Mutational analysis of a nanobody against an Enterocloster HPr-like protein

The target is the catabolite repression HPr-like protein of Enterocloster.

Target sequence: MVSKKFVVRHDGGMDANHAAQLVRLANQYDCNVHVEFGQKRADGKSIMNMLALGARTGDEIVIIANGPDEEYALNALEEYLDRQ

Starting nanobody (VHH), numbered sequentially: QVQLQESGGGLVQPGGSLRLSCAASGLTFILLEMGWFRQAPGKEREFVAMINARSGSTDYADSVKGRFTISRDNGKNTVYLQMDSLKPEDTAVYYCAAVTLVSLPGRPPFYYLSWGQGTQVTVSS

This is the structural model for those sequences.
């Protein structure tokens, strides 16, 4: 299990297109991916679950990967988020 | 644009049941996910349930697990929310939601979140 904190930088926050890109990327990996924001937890492989977090630009989220390719998954998600 | 039409809300006693329906329509879209959110007065809109349109995989908010069941009519863009063992805290406006992929000629694919107008569910003695 690996995890890292990120700040939502995307203009529009965790909107449908941002969530869809994260989900599409997470779906390339076998591990479980979850995202936490405050007391909320989302399945990182569900667009609607990610939208339910309600994270806005500037909010801090935690991405958690747990499985055989967990470090590859987290690294890929980090690269995408850093380019935002 | 996809249009969402909810139905099935109403007044029910605690312990009762309701079934909500949501039909999606529109000219050009690929349906990825459908689901339900709810909003009680003075509270944030919260996730209730979703279904993946291709795989049929479902997810639920913890507060409704074991009581609510989302399902999809095969061959139609219609989802249902079966709500059993209803509690007063389930009282809210229930909104259907859909995530679609919209492809237009000469443009990149675009993901879109659409909402219905909502249907009132009231659980009261």
């Amino acid at each position: 299990m690996v995890s890292k904190k990120f700040v939502v930088r995307h203009d529009g926050g965790m909107d449908a297109n941002h969530a869809a890109q994260l989900v599409r990327l997470a779906n390339q990996y076998d591990c479980n991916v979850h995202v936490e924001f405050g007391q909320k937890r989302a399945d990182g492989k569900s667009i609607m679950n990610m939208l339910a977090l309600g994270a806005r630009t500037g909010d801090e989220i935690v991405i958690i990967a747990n499985g055989p390719d967990e470090e590859y998954a987290l690294n890929a998600l980090e690269e995408y988020l850093d380019r935002q | 644009q996809v249009q969402l039409q909810e139905s099935g809300g109403g007044l029910v006693q605690p312990g009762g049941s309701l079934r909500l329906s949501c039909a999606a329509s529109g000219l050009t879209f690929i349906l990825l996910e459908m689901g339900w959110f709810r909003q009680a007065p003075g509270k944030e809109r919260e996730f209730v349930a979703m279904i993946n349109a291709r795989s049929g995989s479902t997810d639920y908010a913890d507060s409704v697990k074991g009581r609510f069941t989302i399902s999809r009519d095969n061959g139609k863009n219609t989802v249902y929310l079966q709500m059993d063992s209803l509690k007063p805290e389930d009282t809210a406006v229930y909104y259907c939601a859909a995530v679609t992929l919209v492809s237009l000629p000469g443009r990149p694919p675009f993901y879109y979140l659409s909402w219905g107008q909502g249907t009132q569910v009231t659980v009261s003695s």

All structures and binding outcomes described here are computed predictions, not assay measurements.

From what the model says, the mutation E33Y likely diminishes binding relative to the starting design, which serves as the reference until a candidate improves on it. In CDR1, E33 lies against target I47 and M48 and hydrogen-bonds to their backbone. The tyrosine variant has no reliable placement, possibly because a bulky ring cannot replace a carboxylate as a partner for backbone amides.

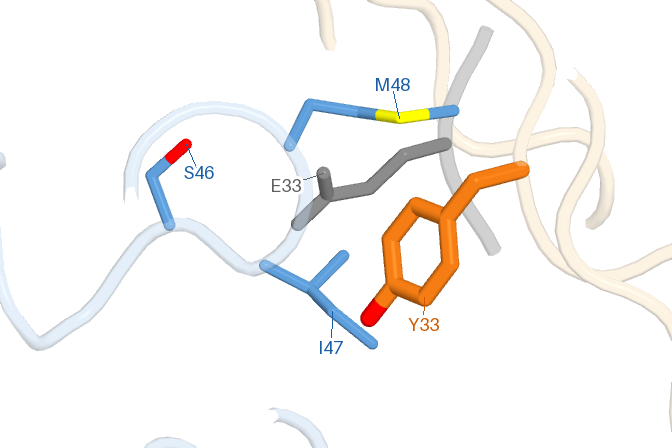
E33Y beside target S46, I47 and M48, with the old side chain in gray, the new one in orange and target residues in blue. Dashes in these pictures mark polar contacts in a single prediction; the text goes by what most predictions agree on, which may be fewer bonds.

By the model's reckoning, the G35M variant is a much weaker binder than the reference. G35, also in CDR1, only grazes target M48, and with methionine there the binding mode becomes uncertain. Glycine's lack of a side chain may leave room that target M48 needs.

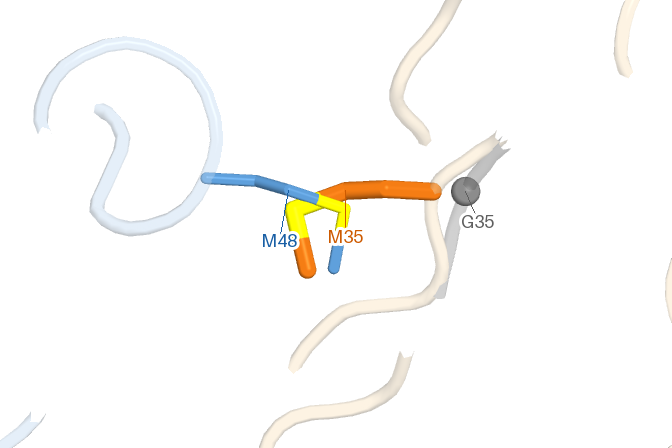
G35M overlaid on the reference pose, with target M48.

For binding to the target, Y111H is predicted to be inconsequential. Like tyrosine, histidine at this CDR3 position rests on target A16, N17 and A20 and makes a backbone hydrogen bond to N17. It adds another hydrogen bond to that asparagine while binder F110 loses contact with it, changes that may offset each other.

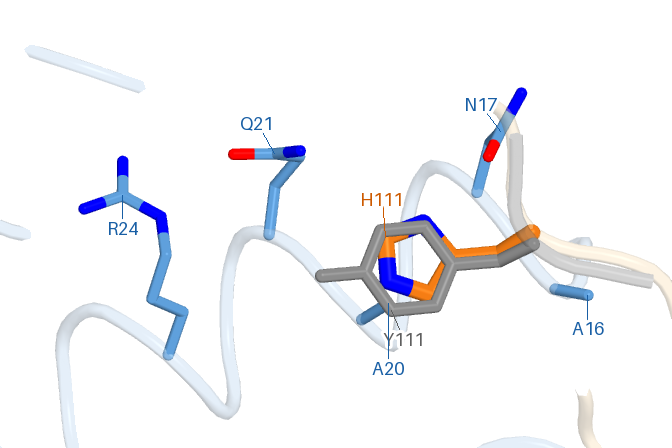
Y111H with target A16, N17, A20, Q21 and R24.

With E33V in place, the target is expected to be engaged less well than by the reference. Valine's nonpolar side chain cannot reproduce the glutamate's hydrogen bonds to target I47 and M48, which may be why no dependable complex emerges.

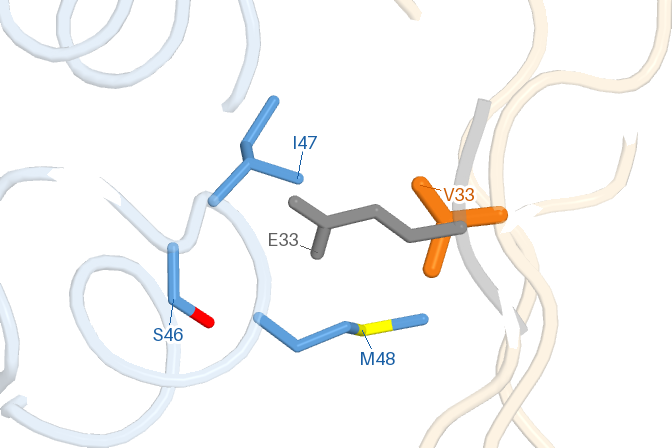
E33V with target S46, I47 and M48.

The model indicates that E33D+L113R likely diminishes binding greatly. The candidate shortens the acid that reaches the target backbone and puts a charge in CDR3 where leucine meets the hydrophobic target L51. Its binding geometry is unresolved, and either mutation could be responsible.

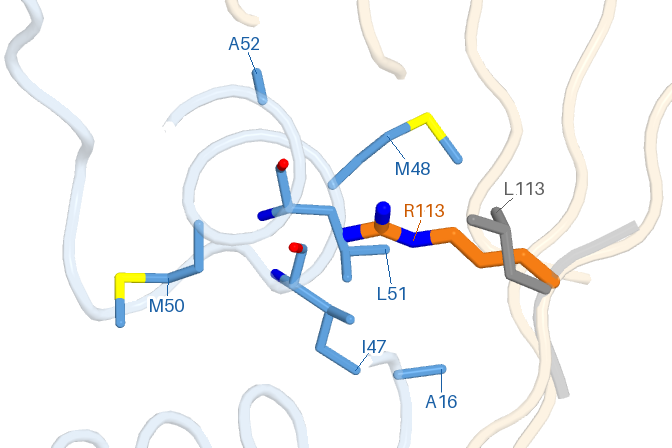
L113R overlaid on the reference pose, with target A16, I47, M48, M50, L51 and A52.

The G35F variant is reckoned by the model to be a far weaker binder than the reference. A rigid ring replaces the glycine that brushes target M48, and the nanobody can no longer be placed with confidence. As with G35M, crowding is a plausible cause.

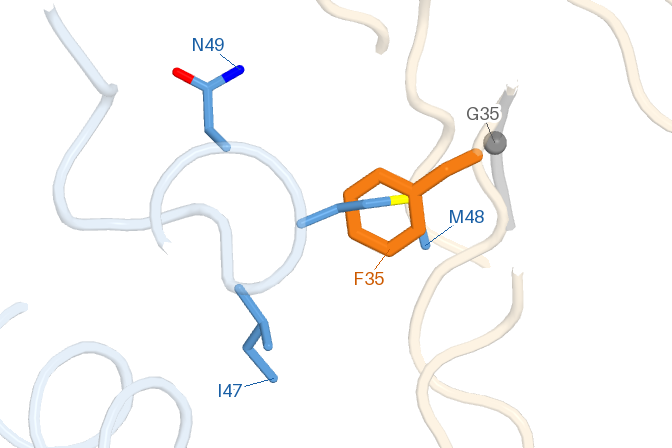
G35F overlaid on the reference pose, with target I47, M48 and N49.

For predicted binding, D59E makes little difference. In CDR2, D59 hydrogen-bonds to target N49, whereas the longer glutamate gives up that bond and sits near the like charge of target D43. Both changes look unfavorable, so the contacts do not explain the neutral outcome.

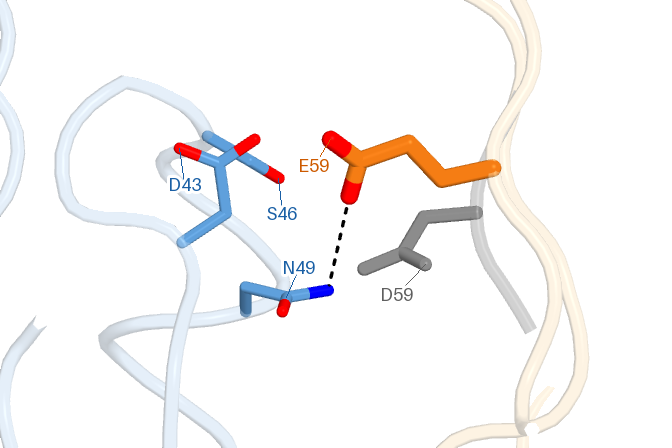
D59E with target D43, S46 and N49.

With G35E+M50L in place, modelled engagement of the target is far poorer than with the reference. Binder M50, in CDR2, originally presses against target M48, which G35 also lightly touches. The candidate has no trustworthy pose. A charge beside that hydrophobic side chain could be costly, but its effect cannot be separated from that of the leucine.

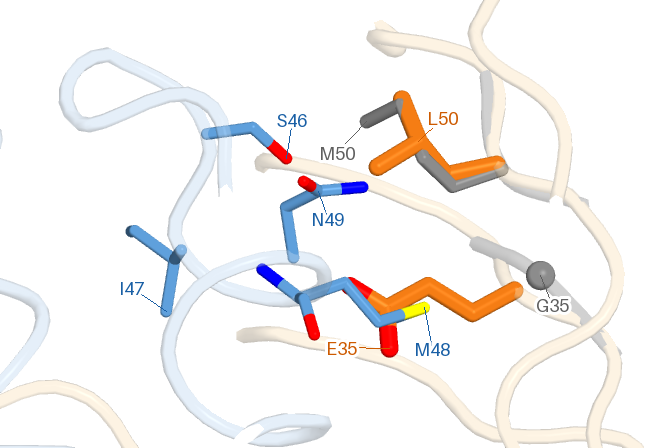
G35E+M50L overlaid on the reference pose, with target S46, I47, M48 and N49.

According to the model, E33W+L113D likely weakens binding. Tryptophan replaces the carboxylate bonded to the backbone of target I47 and M48, and aspartate replaces the leucine lying on target L51. Both seem poor chemical matches, although the new contacts are too uncertain to describe.

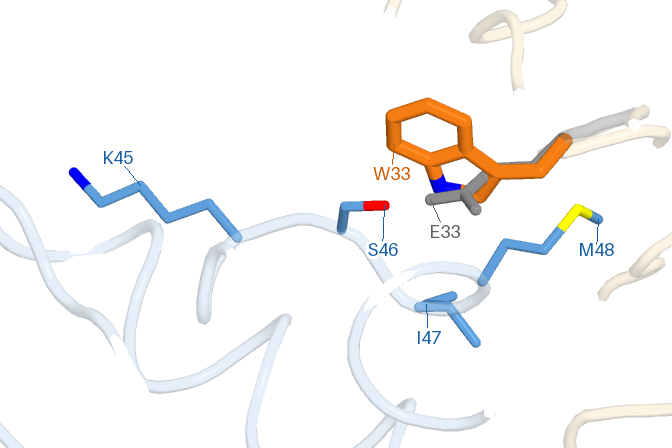
E33W overlaid on the reference pose, with target K45, S46, I47 and M48.

By the model's estimate, the E33R variant binds much more weakly than the reference. Arginine donates hydrogen bonds where glutamate presumably accepts them from the backbone of target I47 and M48. This reversal, along with the added length, may account for the lack of a settled pose.

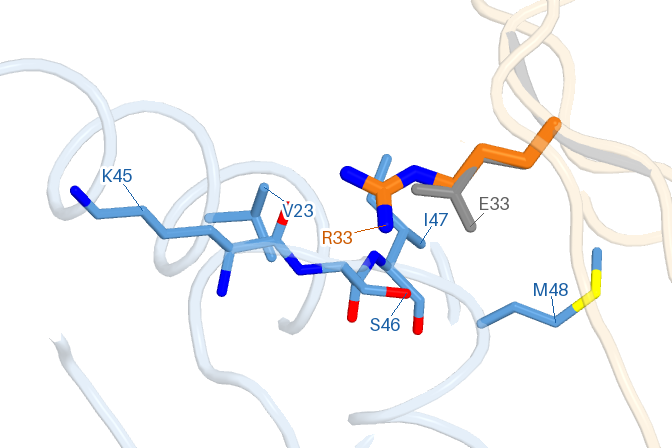
E33R overlaid on the reference pose, with target V23, K45, S46, I47 and M48.

For binding, T28S is computed to be essentially neutral. Neither threonine nor serine at this CDR1 position makes lasting contact with the target. Binder F110 loses its contact with target N17 at no evident cost, and the starting design remains the reference.

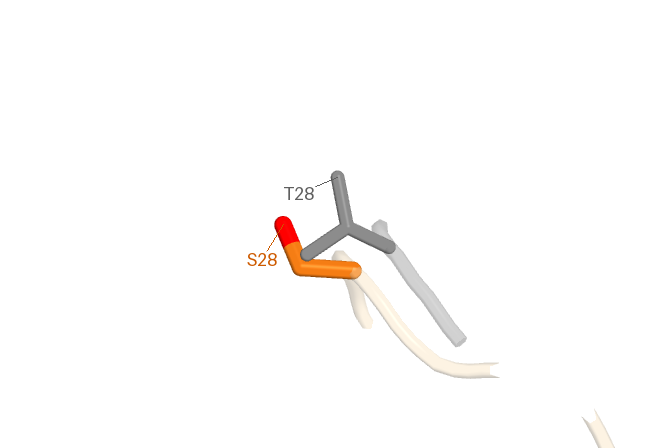
T28S, with no target residue near enough to be drawn.

With V102I+Y111R in place, the target is predicted to be engaged better than by the reference. Both mutations lie in CDR3, where position 102 has no consistent target contact before or after. Y111 rests on target A16, N17 and A20, whereas R111 only skims target V23, N27, K45 and I47, and the nanobody shifts its position.

In the new arrangement, framework residue F37 trades target A52 for L51, and binder M50 gains contact with target N49. Binder E33 and A97 lose their packing against target I47 and M48, respectively. The benefit may come from this reseating, but neither mutation can be credited alone. Both carry forward in the new reference.

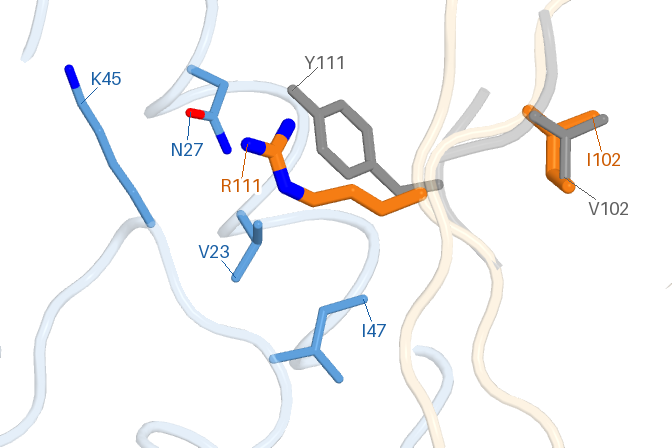
V102I+Y111R with target V23, N27, K45 and I47, the previous binder overlaid on the new pose.

From what the model says, V99I+L113W likely causes a large loss of binding. In the reference's CDR3, V99 sits against target I47 and M48, while L113 now lightly touches target A16, I47 and L51. Enlarging both leaves the complex poorly defined, perhaps because one or both overfill the available space.

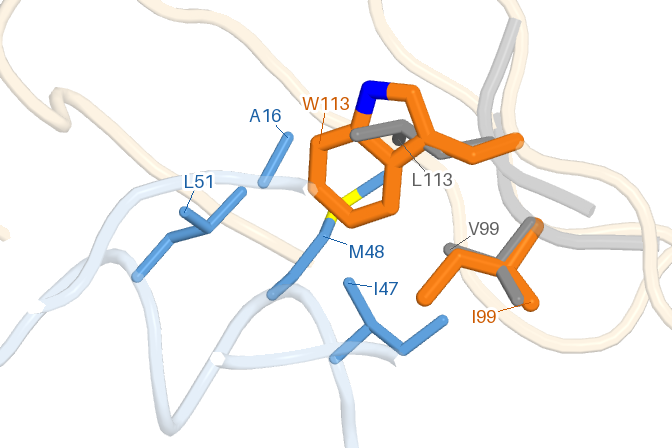
V99I+L113W overlaid on the reference pose, with target A16, I47, M48 and L51.

The model rates the A97T+L113M variant a weaker binder than the reference. Light CDR3 contacts become closer ones, with T97 against target M48 and M113 against target M48 and L51, and binder R111 also settles onto target I47. The added packing does not explain the decline, and shows that more contact need not mean a better design.

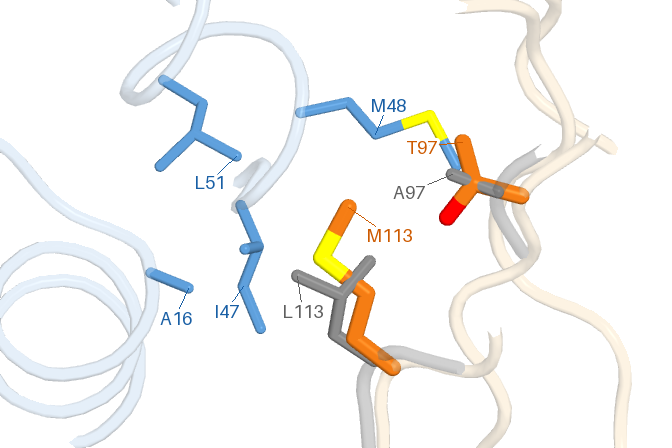
A97T+L113M with target A16, I47, M48 and L51.

For binding to the target, E33Q is predicted to be very harmful. In the reference, E33 lies against target S46 and M48, hydrogen-bonding to the serine and to the methionine's backbone. Glutamine is nearly the same size yet yields no reliable pose, which suggests that the charged carboxylate itself matters.

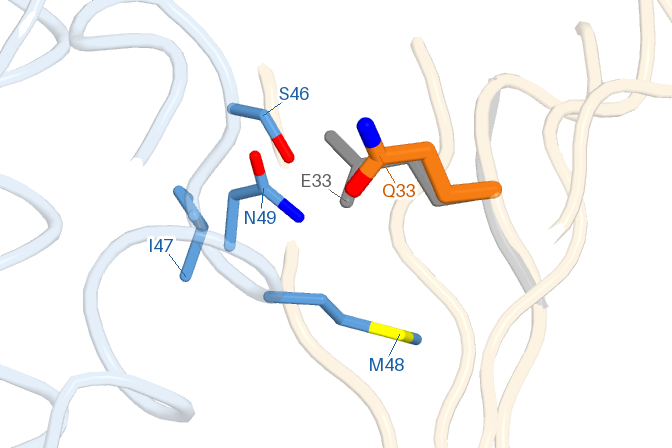
E33Q overlaid on the reference pose, with target S46, I47, M48 and N49.

With N52R in place, the target is expected to be engaged better than by the reference. N52, in CDR2, has no stable target contact, but the longer, positively charged arginine forms a salt bridge with target D43. Framework residue E44 also gains a salt bridge with target R56. These charge pairs plausibly explain the improvement, and N52R joins the reference.

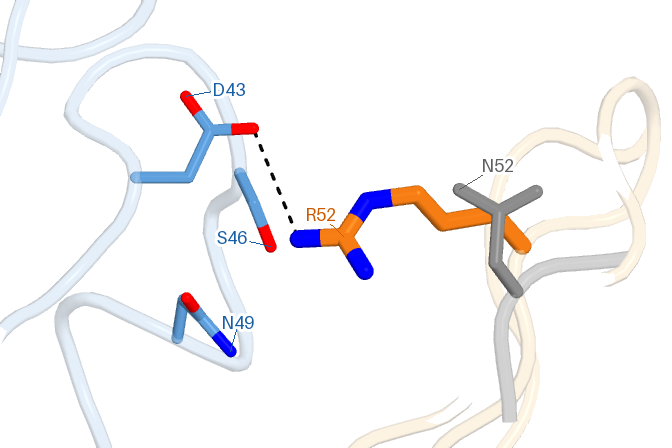
N52R with target D43, S46 and N49.

The model indicates that G35L likely diminishes binding sharply. The glycine's glancing contact with target M48 gives way to an uncertain binding mode, again consistent with there being little room for a side chain.

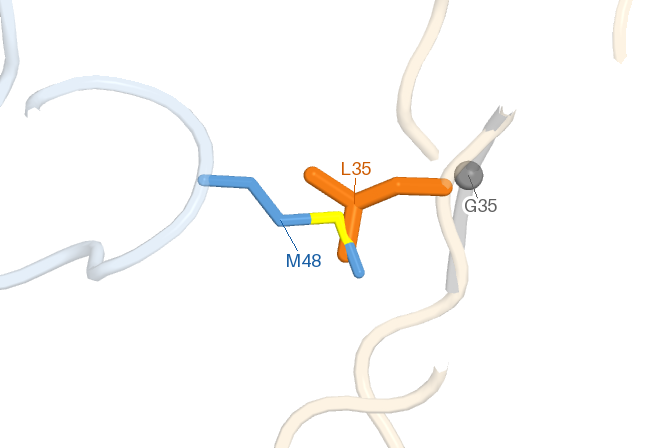
G35L overlaid on the reference pose, with target M48.

The best design overall is N52R+V102I+Y111R. It is predicted to bind far better than the starting nanobody, and its interface is modelled with moderate confidence.

Final sequence: QVQLQESGGGLVQPGGSLRLSCAASGLTFILLEMGWFRQAPGKEREFVAMIRARSGSTDYADSVKGRFTISRDNGKNTVYLQMDSLKPEDTAVYYCAAVTLISLPGRPPFRYLSWGQGTQVTVSS

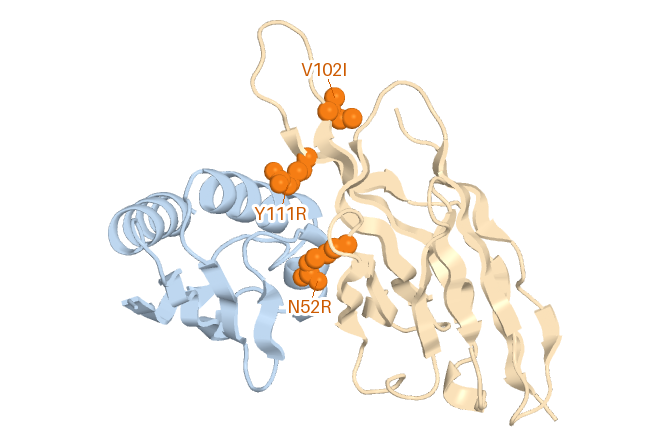
The final complex, with the target in pale blue, the binder in pale orange and the side chains of N52R+V102I+Y111R as orange spheres.

The predictions favor a binder that surrounds target M48 and its helical neighbors I47, L51 and A52 with hydrophobic side chains, here binder F37, F47, M50 and V99, while keeping glycine at position 35. They favor glutamate at binder position 33, bonded to target S46 and the backbone of target I47 and M48. Around this core, binder R52 and E44 supply charges complementary to target D43 and R56. Binder D59 hydrogen-bonds to target N49, although glutamate serves about as well. Binder R111, which ends up against target N27 and I47, is favored in combination with I102.

The predictions argue against replacing binder E33, even with glutamine, and against bulky side chains at position 35. Binder A97, V99, M50 and L113 are most safely left as they are, although the evidence for each comes only from paired mutations.